Designing a minibinder for the KH-like domain of Der

A phenylalanine, the second of an adjacent pair on one strand, marked the binding site on the KH-like domain of the GTPase Der from Thermotoga sp. Its ring belonged to a hydrophobic patch bordered by charged residues, against which a 64-residue minibinder laid two helices and a long leading loop. Every structure and binding effect described here was predicted by computation, not measured.

Target sequence: TKVPSSAINSALQKVLAFTNLPRGLKIFFGLQVDIKPPTFLFFVNSIEKIKNPQKVFLRKLIRDYVFPFEGSPIFLKFKRSR

Starting binder: QSEDSESGKGIPNLSPRQDRIVLEALRRMIRDAAVKAAKGDKVAAEQLRNYQNYYRDFLIYLAQ

Co-folded model of the target and the binder:
């Protein structure tokens, strides 16, 4: 299943309004870059601040607010921007 | 379960196909934001600047 970037980023903005990220970490924008397995790229200000809790948070955000992808792993990739 | 692809010395890069998907998405978002900004939408104007920065940074990354 391929999901539109608008759905991902709407979910991201909604959930970030009530989420405590590590100080100084910003997650700017995400999109899906592959289907099998579903793989998502997020642009962030610091790759070093992306630890396992942030990855769990992003996978849960996708499953809960975008699409469940039941029975499939969700792969995450990150690129630094600004 | 393998949860990510960050385990190497070099962080695994996107495939050429994945690179194209990113470029196409950023171009579309820039185009859409530019139309709204031209109509005076100030939120869209800020989004346009952000998307242009991400696009520029991604192009620099690809040129390496």
């Amino acid at each position: 299943t391929k999901v539109p970037s608008s759905a991902i980023n709407s979910a991201l903005q909604k959930v970030l309004a009530f989420t405590n990220l590590p100080r100084g970490l910003k997650i700017f924008f995400g999109l899906q870059v592959d289907i099998k397995p579903p793989t998502f790229l997020f642009f962030v200000n610091s790759i070093e601040k992306i630890k396992n809790p942030q990855k769990v948070f992003l996978r849960k955000l996708i499953r809960d607010y975008v699409f469940p992808f039941e029975g499939s792993p969700i792969f995450l990739k990150f690129k630094r921007s600004r | 379960q393998s949860e990510d692809s960050e385990s190497g010395k070099g962080i695994p890069n996107l495939s050429p196909r994945q690179d194209r998907i990113v470029l196409e998405a950023l171009r579309r978002m820039i185009r859409d934001a530019a139309v709204k900004a031209a109509k005076g939408d100030k939120v869209a104007a800020e989004q346009l600047r952000n998307y242009q920065n991400y696009y520029r940074d991604f192009l620099i990354y690809l040129a390496q």

Each round made one change to the template, meaning the best design up to that point.

Round 1. Leucine in place of the binder's Val22 meant, in short, worse predicted binding. Valine, in the first helix, had rested against target Leu31, Leu41 and Phe43, whereas the variant could not be placed reliably. One extra carbon was probably too much for the space, and valine stayed.

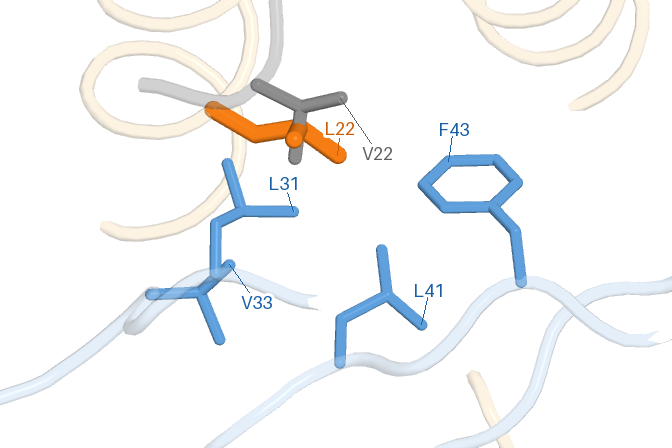
Leucine (orange) in place of binder Val22 (gray), with target Leu31, Val33, Leu41 and Phe43 in blue. Here and below, any dashes link polar atoms that lie close in one sampled model; the text follows the consensus of the predictions, so the two can differ.

Round 2. With glutamate in place of Ser2, the binder was predicted to hold the target much as the template did. This loop serine had only grazed target Phe75, and glutamate found no lasting partner. The change was set aside.

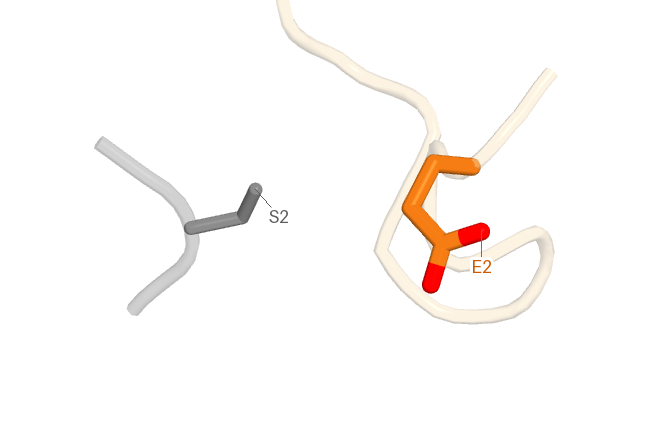
Glutamate in place of Ser2, with the old binder overlaid on the new pose.

Round 3. For phenylalanine in place of Tyr54, the binding outlook was likely neutral. Both rings, projecting from the second helix, lay against target Phe28, Phe29 and Ser81, and phenylalanine also reached Arg82. The hydroxyl apparently mattered little, and the template stood.

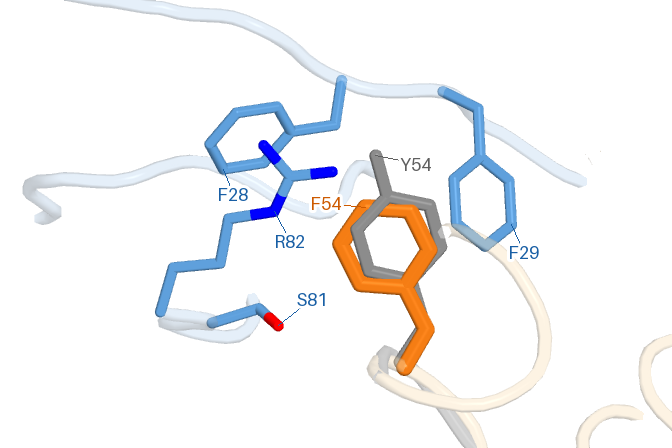
Phenylalanine in place of Tyr54, with target Phe28, Phe29, Ser81 and Arg82.

Round 4. With tyrosine in place of Phe58, the template was predicted to be outperformed. This second-helix ring kept its contact with target Phe43 and added Lys79, although binder Asp57 lost its hydrogen bond to target Ser81. A polar-tipped ring plausibly suited the boundary between hydrophobic and charged surface. Tyr58 entered the template.

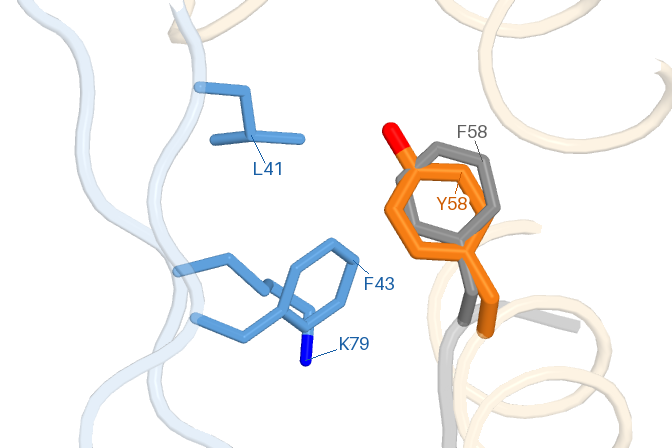
Tyrosine in place of Phe58, with target Leu41, Phe43 and Lys79.

Round 5. What phenylalanine in place of Val22 did was sharply reduce predicted binding. Valine's fit against target Leu31 and Leu41 gave way to a complex with no dependable arrangement, again suggesting crowding. The change was dropped.

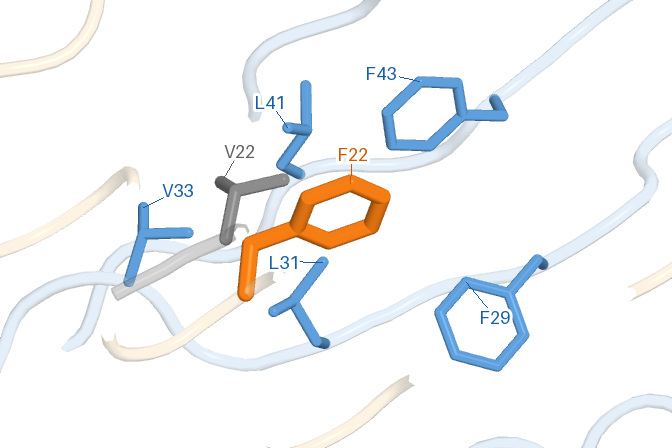
Phenylalanine in place of Val22, with target Phe29, Leu31, Val33, Leu41 and Phe43.

Round 6. For tyrosine in place of Glu3, binding was expected to hold steady. The ring settled against target Phe75, which the loop glutamate had merely brushed. The closer contact brought no evident benefit, so glutamate remained.

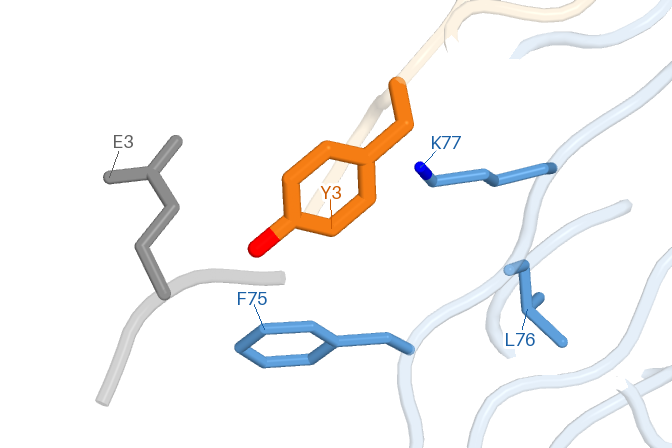
Tyrosine in place of Glu3, the old binder overlaid on the new pose, with target Phe75, Leu76 and Lys77.

Round 7. The predicted verdict on proline in place of Arg17 was worse binding. The salt bridge to target Asp34 disappeared and the binder shifted. Proline restricts the backbone and may have disturbed the first helix, so the lost charge was not necessarily the cause. Arginine was kept.

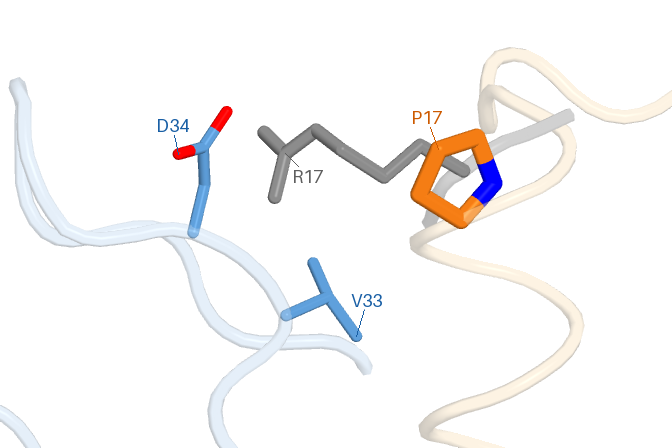
Proline in place of Arg17, with target Val33 and Asp34.

Round 8. With leucine in place of Val22, now alongside Tyr58, the binder was predicted to grip far more loosely. Valine had nestled against target Leu31 and Leu41, and leucine once more left the binder's placement uncertain. The template kept valine.

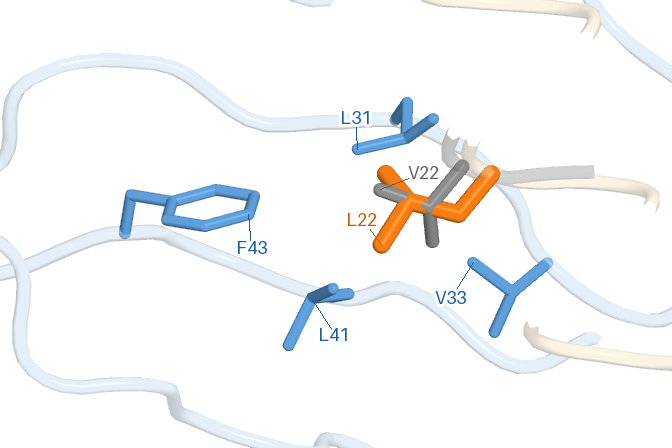
Leucine in place of Val22, with target Leu31, Val33, Leu41 and Phe43.

Round 9. For histidine in place of Ile11, the computed outlook was strongly positive. The loop isoleucine had made no consistent contact, and histidine only skimmed target Phe78. Elsewhere, binder Glu3 formed a salt bridge with target Arg59, binder Leu14 met target Val33, and binder Asp57 regained its hydrogen bond to target Ser81. The benefit therefore seemed indirect, perhaps a better-seated loop. His11 was carried forward.

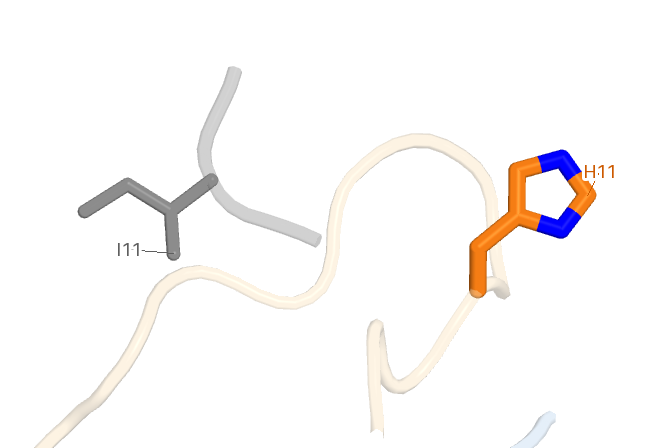
Histidine in place of Ile11, with the old binder overlaid on the new pose.

Round 10. With asparagine in place of Asp4, the template was roughly matched in predicted binding. The neutral amide gave up a salt bridge to target Lys55, and binder Glu3 lost its own to target Arg59. These loop charge pairs seemed worth little, possibly because water competed for them. The template was unchanged.

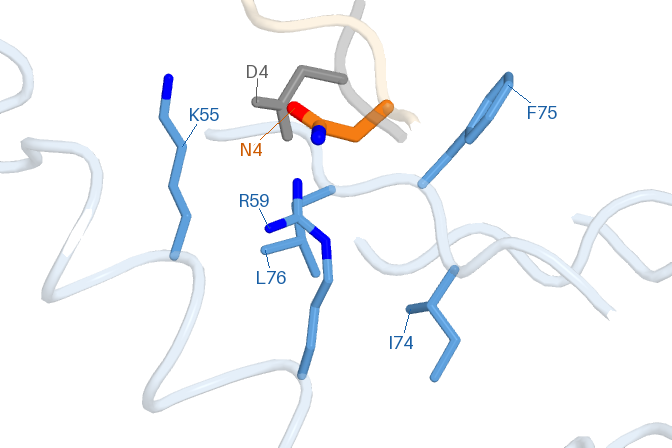
Asparagine in place of Asp4, with target Lys55, Arg59 and Phe75.

Round 11. Serine in place of Ile21 essentially left predicted binding as it was. Both first-helix side chains touched target Val33. Among other shifts, binder Ala25 and Leu26 gained contact with target Leu31, while binder Tyr54 parted from target Phe43. Gains and losses may have cancelled, and isoleucine stayed.

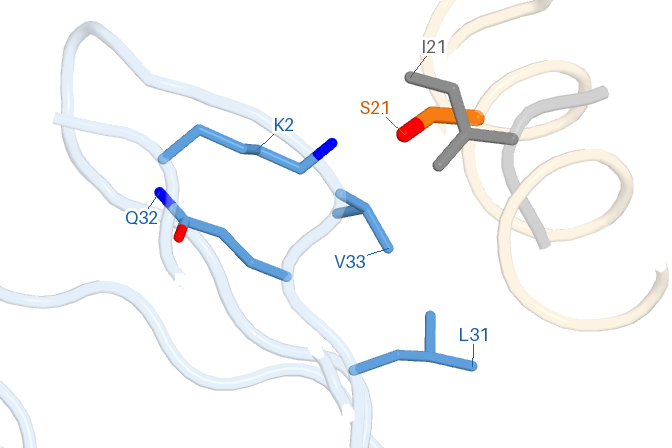
Serine in place of Ile21, with target Lys2, Leu31, Gln32 and Val33.

Round 12. For tryptophan in place of Ser2, binding was expected to fall. Serine's faint touch on target Phe75 vanished, as did binder Asp57's hydrogen bond to target Ser81. That bond had also been lost in rounds 4 and 11 without a net penalty, so the contacts did not explain the decline. Serine remained.

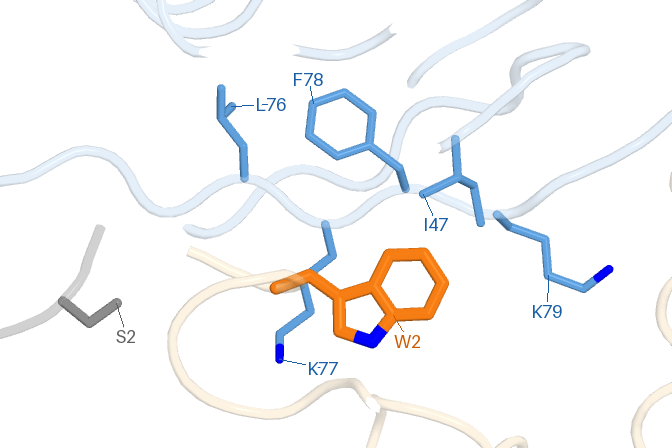
Tryptophan in place of Ser2, the old binder overlaid on the new pose, with target Ile47, Leu76, Lys77, Phe78 and Lys79.

Round 13. Glycine in place of Tyr54 meant, in brief, far better predicted binding. Tyrosine had pressed against target Phe28, Phe29, Phe43 and Ser81, while glycine scarcely reached the last three. Binder Asn50, one helical turn earlier, now lay against target Phe28 and Phe29. Removing the ring, which round 3 had preserved, may have let the helix sit closer, outweighing glycine's usual cost to helix stability. Gly54 joined the template.

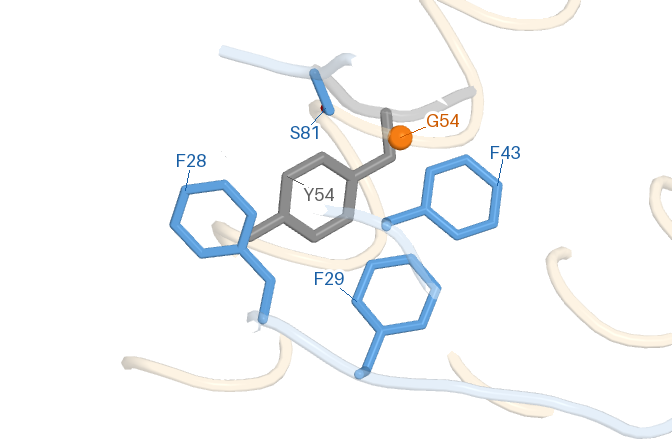
Glycine in place of Tyr54, with target Phe28, Phe29, Phe43 and Ser81.

Round 14. As for glutamine in place of Tyr58, the modelled binder held more loosely. Glutamine hydrogen-bonded to target Lys79 but surrendered the ring's packing against that residue and Phe43. Binder Pro12, Leu14 and Tyr61 also lost contacts. A polar tip apparently could not replace an aromatic ring, and tyrosine was retained.

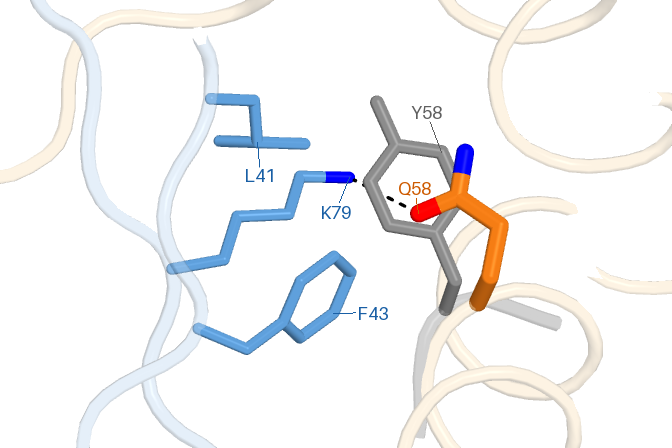
Glutamine in place of Tyr58, with target Leu41, Phe43 and Lys79.

Round 15. For serine in place of Arg17, the predicted outlook was neutral. The salt bridge to target Asp34 was lost with nothing to replace it, suggesting that proline's penalty in round 7 had come from the backbone. The template kept arginine.

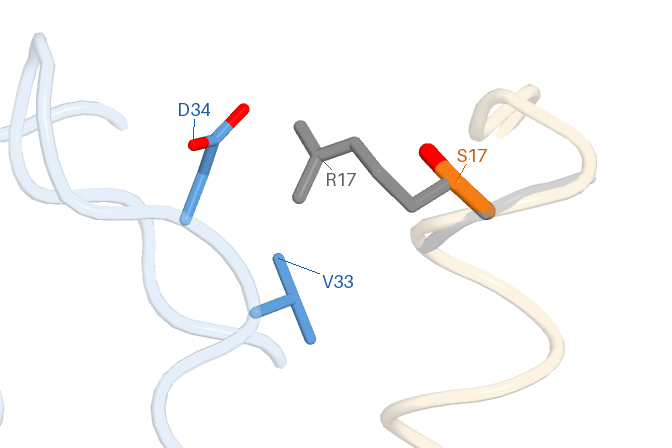
Serine in place of Arg17, with target Val33 and Asp34.

Round 16. With arginine in place of Gln18, the template remained the better predicted binder. At this first-helix position, a hydrogen bond to target Asp34 became a salt bridge, with added packing against target Val33. However, arginine brought its positive charge close to target Lys77, and binder Pro12 and Leu14 lost contacts. Repulsion and a disturbed loop probably outweighed the gains.

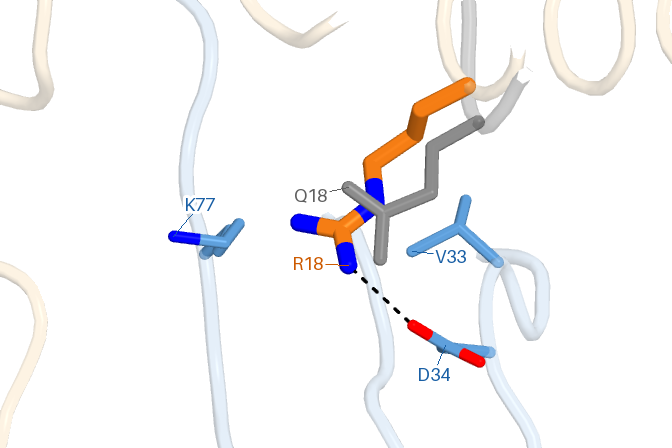
Arginine in place of Gln18, with target Val33, Asp34 and Lys77.

Round 17. What leucine in place of Arg56 did was leave predicted binding about the same. Neither side chain at this second-helix position engaged the target consistently. New contacts elsewhere, including a hydrogen bond from binder Gln47 to target Gln13, brought no clear advantage, and the change was not adopted.

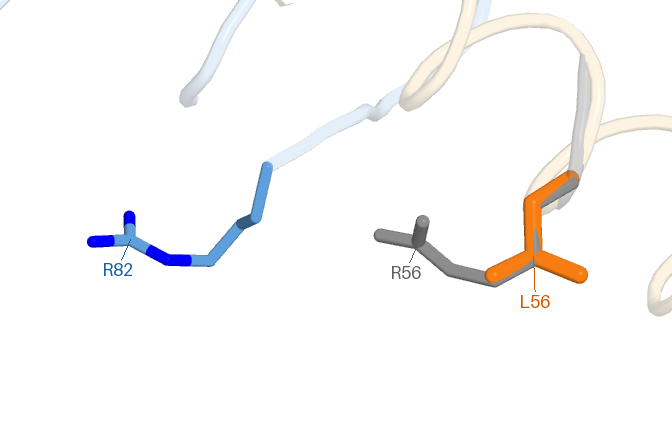
Leucine in place of Arg56, with target Arg82.

The best design was the template from round 13, carrying His11, Gly54 and Tyr58. It was predicted to bind far better than the starting binder, with a confidently modelled interface.

Final binder: QSEDSESGKGHPNLSPRQDRIVLEALRRMIRDAAVKAAKGDKVAAEQLRNYQNGYRDYLIYLAQ

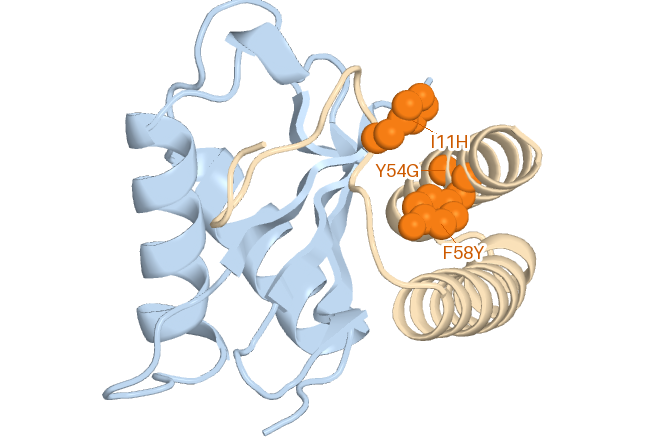
The final complex, with the target pale blue, the binder pale orange and the changed side chains as orange spheres.

The predictions favored a close fit over the target's hydrophobic strands. In the binder's first helix, Val22 met target Leu41 and tolerated neither larger replacement, while binder Leu26 and Met29, never varied, covered target Phe29. Binder position 18, near target Asp34 and Lys77, did better with neutral glutamine than with arginine. The second helix did best with glycine at 54, opposite the target's phenylalanines, and tyrosine at 58, spanning target Phe43 and Lys79. In the loop, histidine was preferred to isoleucine at 11, despite little direct contact.

The features to avoid in the binder were added bulk at 22, a ring at 54, loss of the ring at 58, proline at 17, arginine at 18 and tryptophan at 2. Salt bridges from binder positions 3, 4 and 17 appeared dispensable, so the predictions seemed to reward matching the target's shape more than pairing its charges.